# Mutating a minibinder against the phosphocarrier protein HPr

The target was the phosphocarrier protein HPr from Lacrimispora saccharolytica.

Target sequence: MKAFDYTVREQSGIHARPAVKLAMESQKYNSRIILFLDEKTADASDVMAIMGLNIKFDDIIRVEITGTDEDTAYEGLRDFLFNRLPY

Starting minibinder: SRAEMRAYLARAIDLIMKVFASGRGQPIEFYEVLIELAYLMLASGAGRPTPQQRRILRQARRRIERVLPRASGKERRVLEEDLEKLKVLGV

The predicted pose of the binder on its target:
């Protein structure tokens, strides 16, 4: 398992277009990717689950990645969140 | 793969359409998710919106047009992009 935290820099949070983009990025990997916000969780490949977290500016989300390609997914998701959202 | 992306988009659209089928009013963000998914479906060559999807997309257009006069900055630009995508979708 690999994990990292991301402090949301997007003024509107992660919903709608950013949530779709995150779900599509997550779909590229075989690993299971779980987002945590407070006591709530969501499968990062599920856009509706991400929307249900109601992620807002300045929230800290934890990303947990488990699977055969977890190293690749870790680097890809870090790059996506830190460098490519909102896009 | 392109086929895998289209299958994912189809499943995602089916799920959000169930939300709209509940009959409850939805936040504008849910309409924006449908717009984005439908636009990506069209861009991927996977097909045009169904009549049922188009009906909800027209509701999205009306909702956005109602909000747009009060929107500014980045919010307004996002809404204008949504309207352009709706034009491409034939809505």
């Amino acid at each position: 398992m690999k994990a990292f935290d991301y402090t949301v820099r997007e003024q509107s949070g992660i919903h709608a277009r950013p949530a779709v983009k995150l779900a599509m990025e997550s779909q590229k990997y075989n690993s299971r990717i779980i987002l945590f916000l407070d006591e709530k969780t969501a499968d990062a490949s599920d856009v509706m689950a991400i929307m249900g977290l109601n992620i807002k500016f300045d929230d800290i989300i934890r990303v947990e990645i488990t699977g055969t390609d977890e190293d690749t997914a870790y680097e890809g998701l870090r790059d996506f969140l830190f460098n490519r959202l909102p896009y | 793969s392109r086929a895998e992306m289209r299958a994912y988009l189809a499943r995602a659209i089916d799920l959000i359409m169930k939300v709209f089928a509940s009959g409850r009013g939805q936040p504008i963000e849910f309409y924006e998710v449908l717009i984005e998914l439908a636009y990506l479906m069209l861009a991927s060559g996977a097909g045009r919106p169904t009549p049922q999807q188009r009906r909800i997309l027209r509701q999205a257009r009306r909702r956005i047009e109602r909000v747009l006069p009060r929107a500014s900055g980045k919010e307004r630009r996002v809404l204008e992009e949504d309207l352009e995508k709706l034009k491409v979708l034939g809505v």

Every structure and outcome described here came from computational prediction, and none was measured in an experiment.

## Trial 1: M5A, Y8T and L9Y

All three mutations fell in the binder's first helix. M5 rested against the target's M24, which L9 only grazed, while Y8 lay against target M24 and Q27 and hydrogen-bonded to the backbone of S45.

The variant underperformed the starting design by a wide margin in silico and was dropped. It could not be placed reliably on HPr. Shrinking two contact residues while enlarging a neighbor may have spoiled the helix's fit.

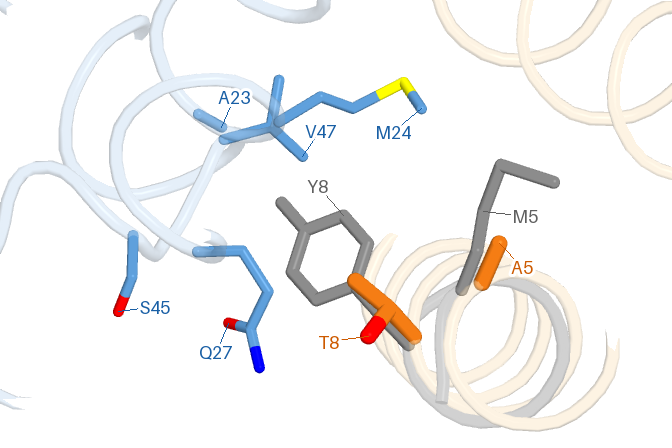
Y8T and M5A overlaid on the earlier pose near target A23, M24, Q27, S45 and V47, with old side chains gray, new ones orange and target residues blue. The close-ups each come from a single predicted structure, whose polar contacts are dashed; some don't hold up in repeat predictions, and the text doesn't count them.

## Trial 2: V19M

Farther along helix 1, the binder's V19 just brushed the target's M48. Methionine performed about the same in silico, so the starting design remained the current lead.

The longer side chain still only skimmed M48. Contacts appeared elsewhere, from binder E29 to target M51 and from binder K74 to target Y87, without evident benefit.

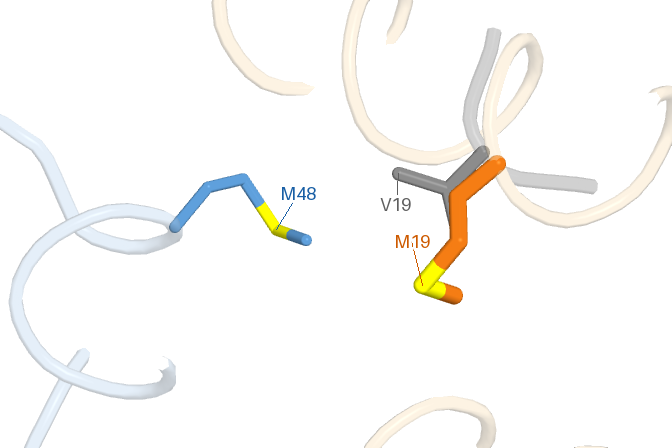
V19M beside the target's M48.

## Trial 3: V78D

The binder's V78, in helix 4, had no lasting contact with HPr. With aspartate there, the design outperformed the current lead in silico and replaced it.

D78 formed a salt bridge and a backbone hydrogen bond with the target's R17. Binder E81, already paired with that arginine, now also pressed against it, and binder D82 gained a salt bridge to it. The added carboxylate probably helped build an acidic cradle for the positive side chain.

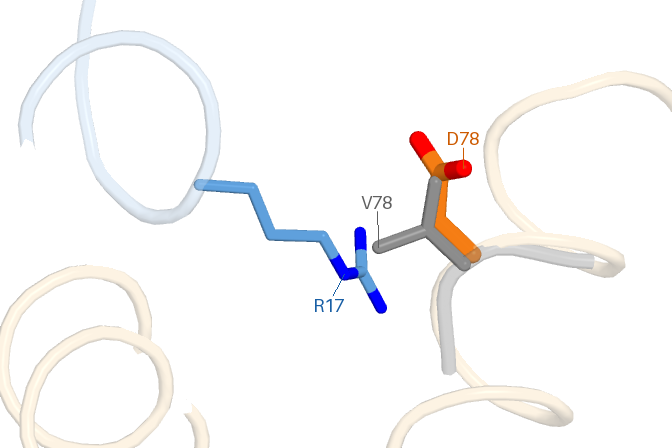
V78D with the target's R17.

## Trial 4: V33L

In helix 2, the binder's V33 sat among the target's hydrophobic A16, V20, V47 and M51. Leucine underperformed in silico and was not kept.

L33 retained A16, V47 and M51 but lost V20, while binder Y8 gained a hydrogen bond to the backbone of target V47. Since both side chains are nonpolar, the likelier problem was extra bulk where the two proteins came close.

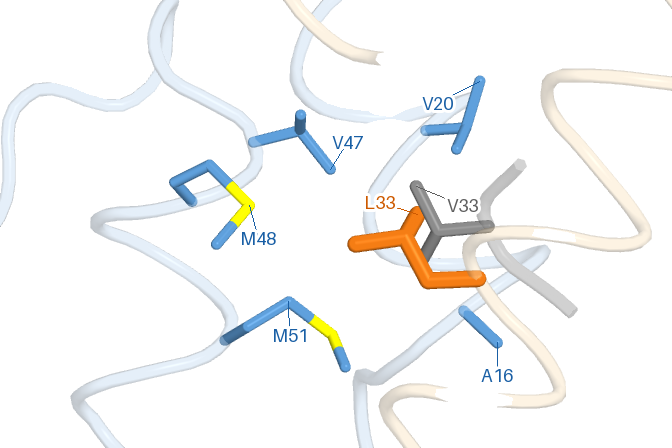
V33L among target A16, V20, V47, M48 and M51.

## Trial 5: I16Y, E29Y and F30Y

Tyrosine replaced three binder residues. I16 in helix 1 had touched the target's M48; in helix 2, E29 had met target H15 and M51, and F30 had covered M48 and M51.

In silico, the combination badly underperformed the current lead and was discarded. No dependable binding pose emerged. Three large rings with polar tips may have been too much around these methionines, though no single mutation could be blamed.

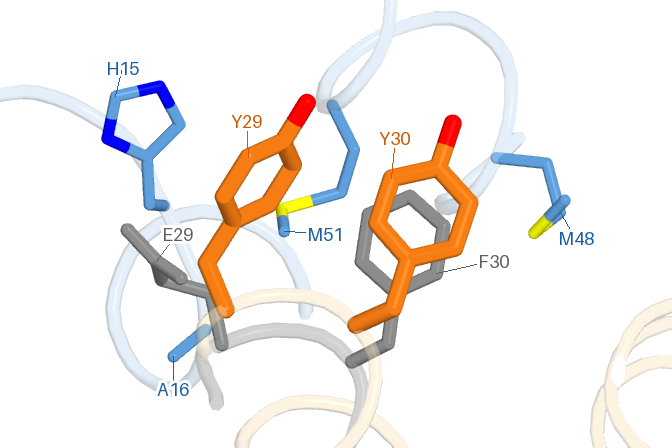
E29Y and F30Y near target H15, A16, M48 and M51.

## Trial 6: Y8H, F30Y and E36D

The binder's Y8 contacted target M24, Q27 and the S45 backbone, and its F30 lay over target M48 and M51. E36, in helix 2, leaned on target R17 and V20 and formed a salt bridge with the arginine.

This set underperformed in silico, leaving the current lead in place. H8 kept only Q27, Y30 only M51, and D36 only the salt bridge. Thinner packing across the interface was a plausible cause, with each mutation's share unknown.

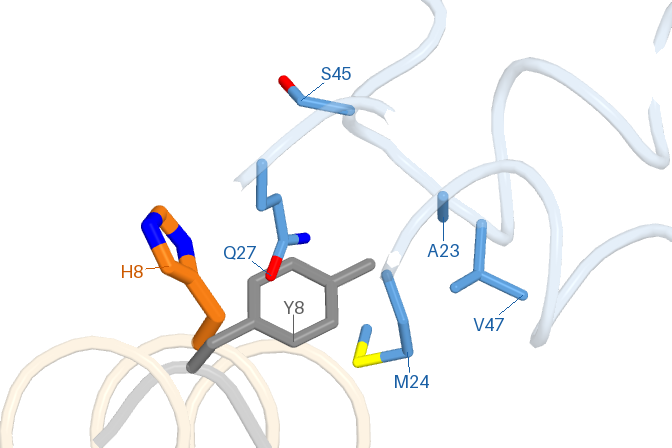
Y8H with target A23, M24, Q27, S45 and V47.

## Trial 7: M5E

Near the start of helix 1, the binder's M5 lay against the target's M24. The glutamate variant outperformed the current lead in silico and was carried forward.

E5 still touched M24. Elsewhere, binder D78 gained a hydrogen bond to target S12, while binder E29 lost target H15 and binder V33 lost target V20. These shifts did not clearly explain the gain.

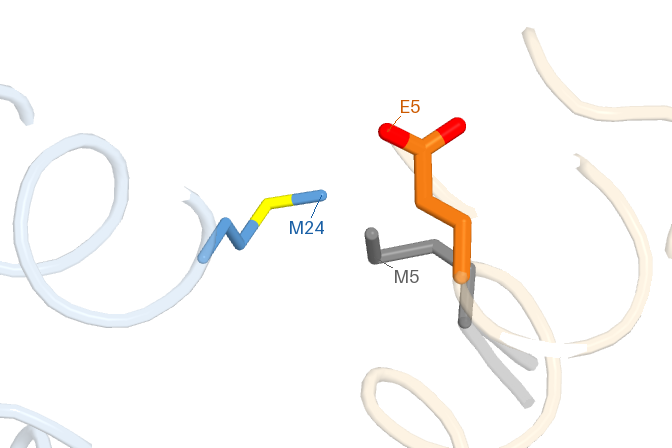
M5E next to the target's M24.

## Trial 8: V33A

The binder's V33 now touched target A16, V47 and M51. Trimming it to alanine made little difference in silico, and the current lead kept its valine.

A33 reached only M51, so the other contacts were apparently dispensable. Together with the leucine result, this suggested that the position tolerated losing bulk better than gaining it.

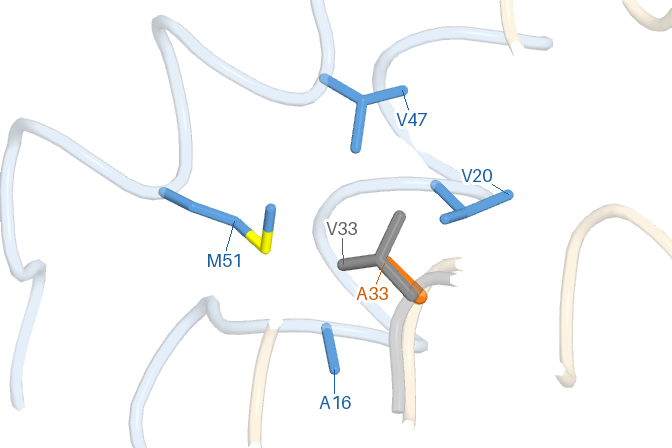
V33A among target A16, V20, V47 and M51.

## Trial 9: Y8H

Histidine returned to binder position 8, this time alone. The tyrosine had been nestled against target A23, M24 and Q27, with its hydrogen bond to the S45 backbone.

The mutation underperformed in silico and was set aside. H8 held on to Q27 only, and binder D78 lost its hydrogen bond to target S12. The smaller, more polar ring probably could not cover the nonpolar surface of A23 and M24.

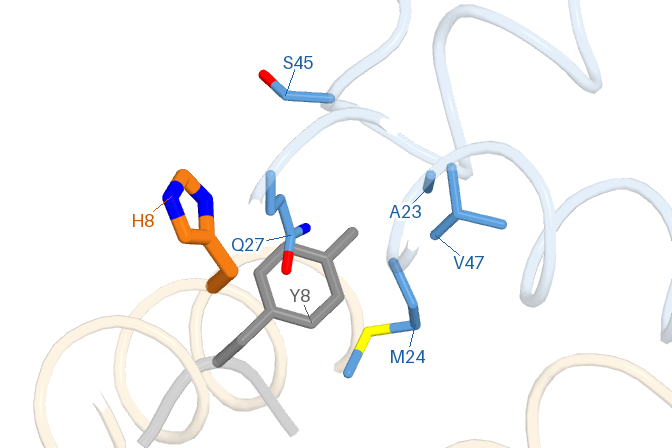
Y8H facing target A23, M24, Q27, S45 and V47.

## Trial 10: Y8W and V33A

Tryptophan replaced the binder's Y8, which contacted target A23, M24, Q27 and S45. Alanine again replaced V33, which touched target A16, V47 and M51.

Together they outperformed the current lead in silico, and both were kept. W8 preserved the tyrosine's contacts, including the backbone hydrogen bond, and also reached target V47. A33 touched only M51, and binder D78 lost its bond to target S12. Because V33A alone had been neutral, the gain most likely came from the broader ring, perhaps helped by the room alanine left.

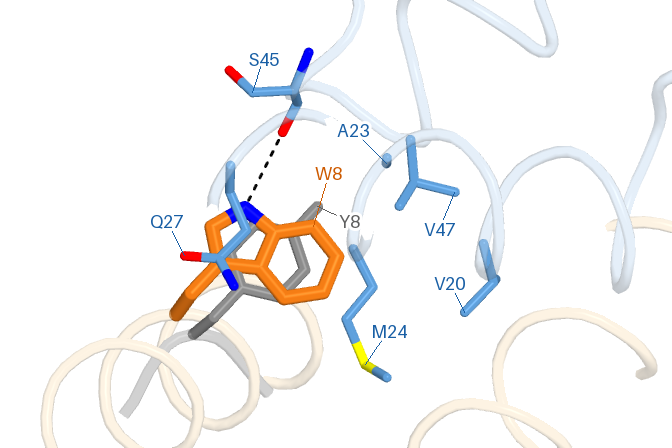
Y8W with target V20, A23, M24, Q27, S45 and V47.

## Trial 11: E81A and D82N

The binder's E81 and D82, in helix 4, both formed salt bridges with the target's R17, and E81 also lay along its side chain. Neutralizing the pair gave a design that severely underperformed in silico, so both acids stayed.

The prediction found no convincing placement for the variant. That fitted the idea that negative charge around R17 anchored the complex, although it did not show which acid mattered more.

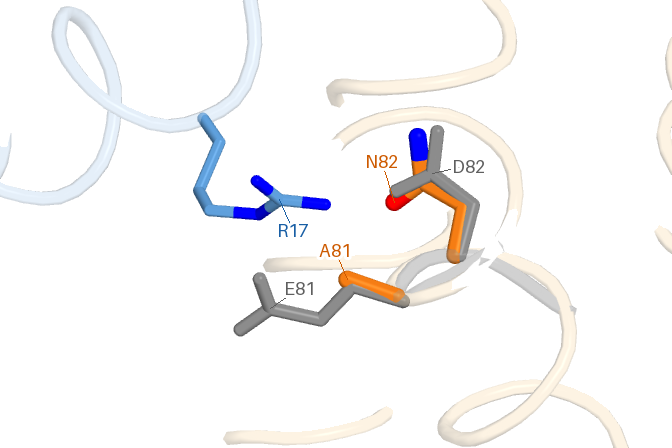
E81A and D82N overlaid on the earlier pose beside target R17.

## Trial 12: F30L, E32N and A33S

These mutations clustered in binder helix 2. F30 covered target M48 and M51, E32 lightly brushed target H15 and A16, and A33 met M51.

The trio underperformed heavily in silico and was dropped. Without a trustworthy pose, the cause remained uncertain. Removing an aromatic ring while adding a hydroxyl nearby may have made this face a poorer match for the oily methionines.

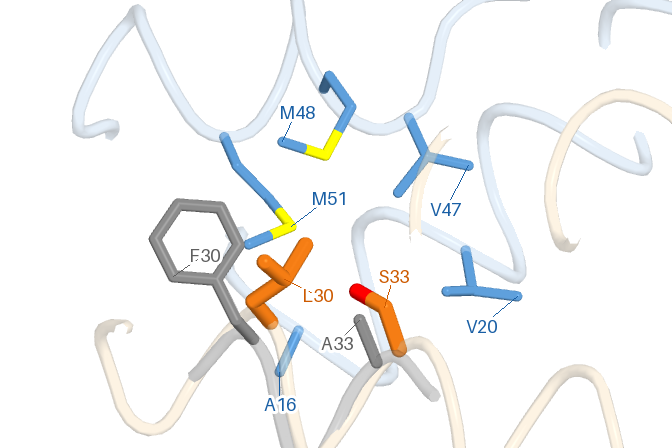
F30L and A33S overlaid on the earlier pose near target A16, V20, V47, M48 and M51.

## Trial 13: R61K, K74E and K85M

The binder's R61, in helix 3, had no consistent partner on HPr. In helix 4, K74 rested against target Q11 and Y87, and K85 sat near the similarly charged target R17.

In silico, the variant greatly underperformed the current lead, which stood. Neither K61 nor E74 made stable contact, and M85 only grazed R17. Any relief from removing a positive charge beside the arginine was apparently outweighed, possibly by the charge reversal at 74, which was not tested alone.

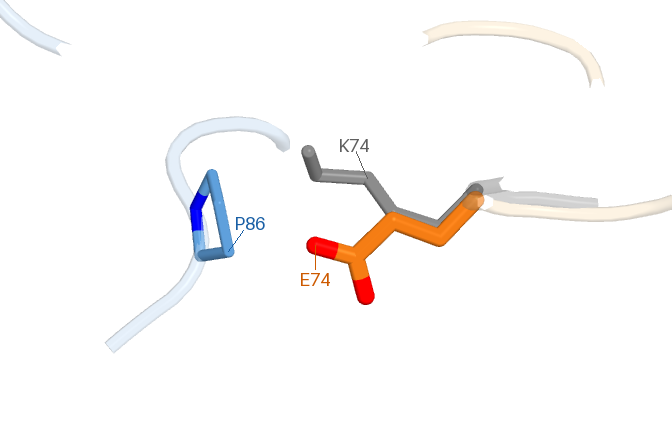
K74E near target P86, with the old binder overlaid on the new pose.

## Trial 14: L9I and K85R

Binder L9 made only glancing contact with target M24, while binder K85 lay close to target R17. Swapping in isoleucine and arginine left performance roughly level in silico, and neither was adopted.

I9 had no regular contact, R85 kept a positive charge near R17, and binder E29 regained target H15. Both mutations conserved the chemistry of peripheral positions, which probably explained the flat result.

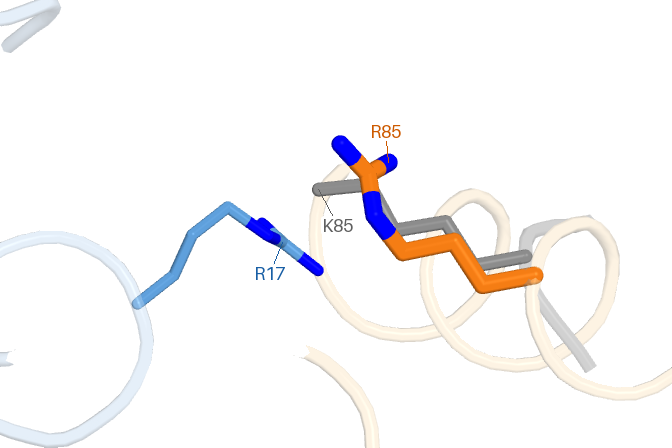
K85R beside the target's R17.

## Trial 15: K74R

Arginine replaced the binder's K74, which leaned against target Q11 and Y87. The variant roughly matched the current lead in silico, so lysine stayed.

R74 only skimmed target S12, P86 and Y87. Close packing against these residues therefore seemed to matter little, at least while the positive charge was retained.

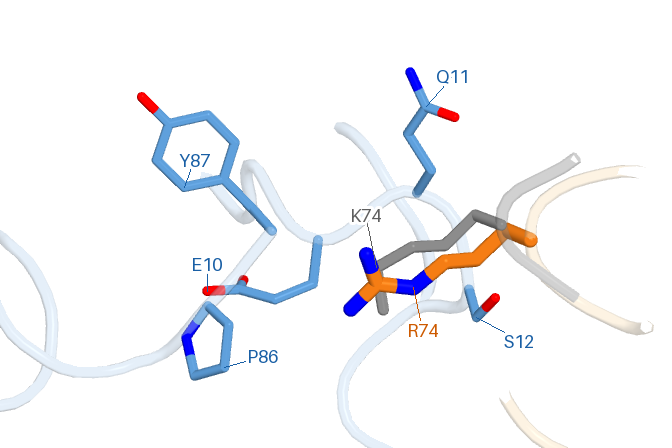
K74R near target E10, Q11, S12, P86 and Y87.

## Trial 16: F30Y, G47S and E84R

The binder's F30 lay across target M48 and M51. Its G47, in a loop, and E84, in helix 4, had no persistent contact with HPr.

This combination outperformed the current lead in silico, and all three mutations were carried forward. Y30 touched only M51, binder S47 and R84 made no stable contact, and binder E81 lost its salt bridge to target R17. The contacts did not account for the improvement, and no one mutation could be credited.

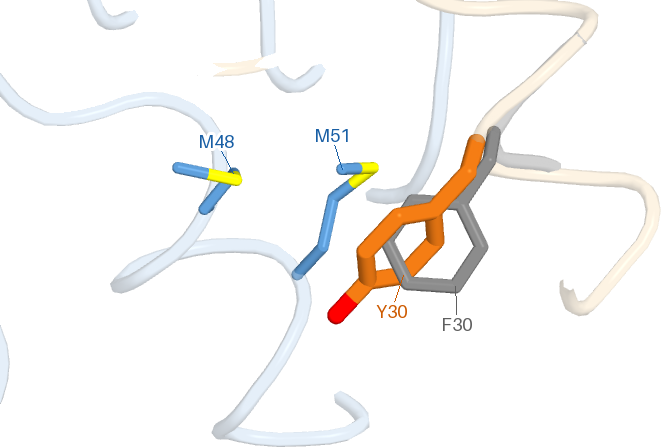
F30Y with the target's M48 and M51.

## Trial 17: E5Y and K74Y

In the current lead, binder E5 touched target M24, and binder K74 now sat near the positive charge of target R17. With tyrosine at both positions, the design underperformed sharply in silico and was not retained.

Y5 still met M24, Y74 lay against target Q11, and binder W8 regained a hydrogen bond to the target's S45 backbone that the current lead lacked. These reasonable-looking contacts left the drop unexplained.

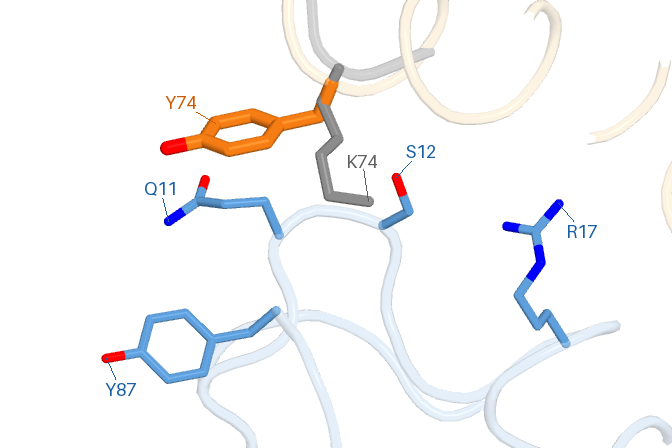
K74Y among target Q11, S12, R17 and Y87.

## Trial 18: E36G and L40F

On binder helix 2, E36 lay against target R17 and V20, and L40 against target M24. The double mutant underperformed by a large margin in silico, so the current lead was unchanged.

G36 lost contact with HPr, and F40 met V20 instead of M24. Glycine removes a side chain and tends to loosen helices, while phenylalanine may have fitted poorly in leucine's place. Either could have contributed.

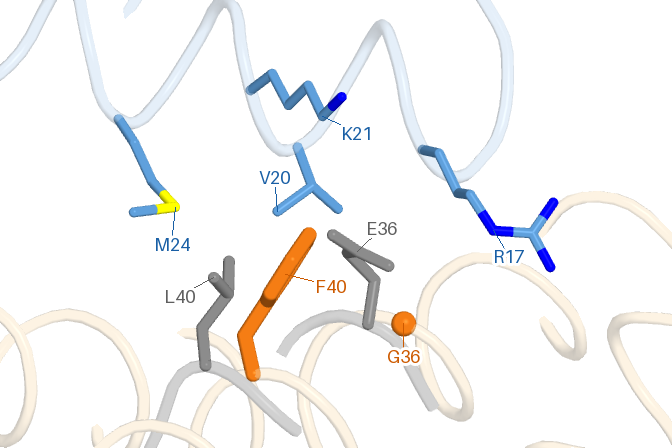
L40F and E36G near target R17, V20, K21 and M24.

## Trial 19: W8V and L37V

The binder's W8 spanned target A23, M24, Q27 and V47, and its L37, in helix 2, touched target V20. Valine at both sites strongly underperformed in silico and was rejected.

V8 kept M24 and Q27 but lost A23 and V47. V37 still reached V20, while binder E29 lost target M51. The result agreed with the other small replacements at position 8, although valine's weaker preference for helices could have hurt at either site.

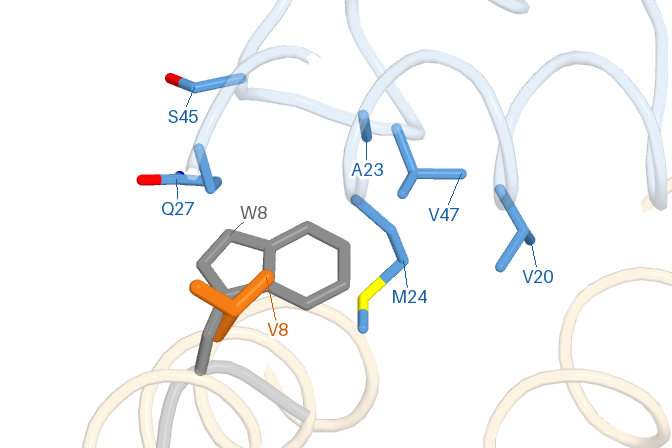
W8V with target V20, A23, M24, Q27, S45 and V47.

## The final design

The best design overall came from trial 16 and carried M5E, Y8W, F30Y, V33A, G47S, V78D and E84R. It far outperformed the starting design in silico, and its interface was predicted with confidence.

Final sequence: SRAEERAWLARAIDLIMKVFASGRGQPIEYYEALIELAYLMLASGASRPTPQQRRILRQARRRIERVLPRASGKERRDLEEDLRKLKVLGV

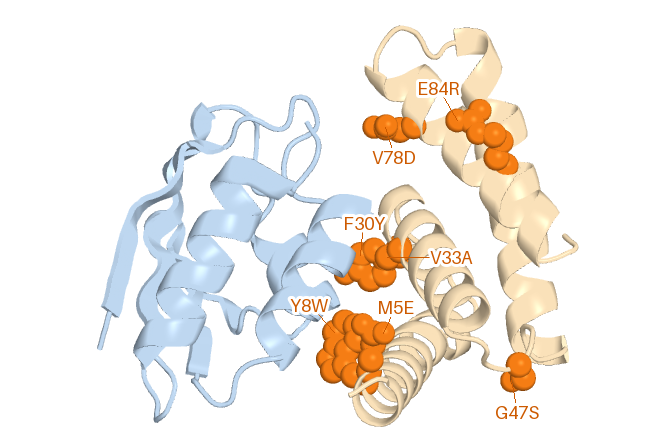
The final complex, with HPr pale blue, the binder pale orange and side chains that differ from the start as orange spheres.

## What HPr wants from a binder

The predictions favored a large aromatic side chain at binder position 8, where tryptophan covered the target's A23, M24, Q27 and V47. They also favored acids on helix 4 facing target R17. Aspartate at 78 helped on its own and kept its salt bridge in the final model, while neutralizing 81 and 82 together was very costly.

Between these anchors lay a mostly nonpolar surface. Binder I16 and V19 met target M48; E29, Y30 and A33 met target M51; E36 and L37 met target V20; and E5 and L40 met target M24. Here the better-ranked designs had an aromatic ring at 30, alanine or valine at 33, and glutamate at 36, and glutamate was preferred to methionine at 5.

The predictions argued against a smaller side chain at 8 and against leucine at 33. Combinations that crowded tyrosines around the target's M48 and M51, cut back helix 2's contact residues, or put glutamate or tyrosine at binder position 74 also fared poorly, though those warnings apply to the combinations rather than to any single mutation.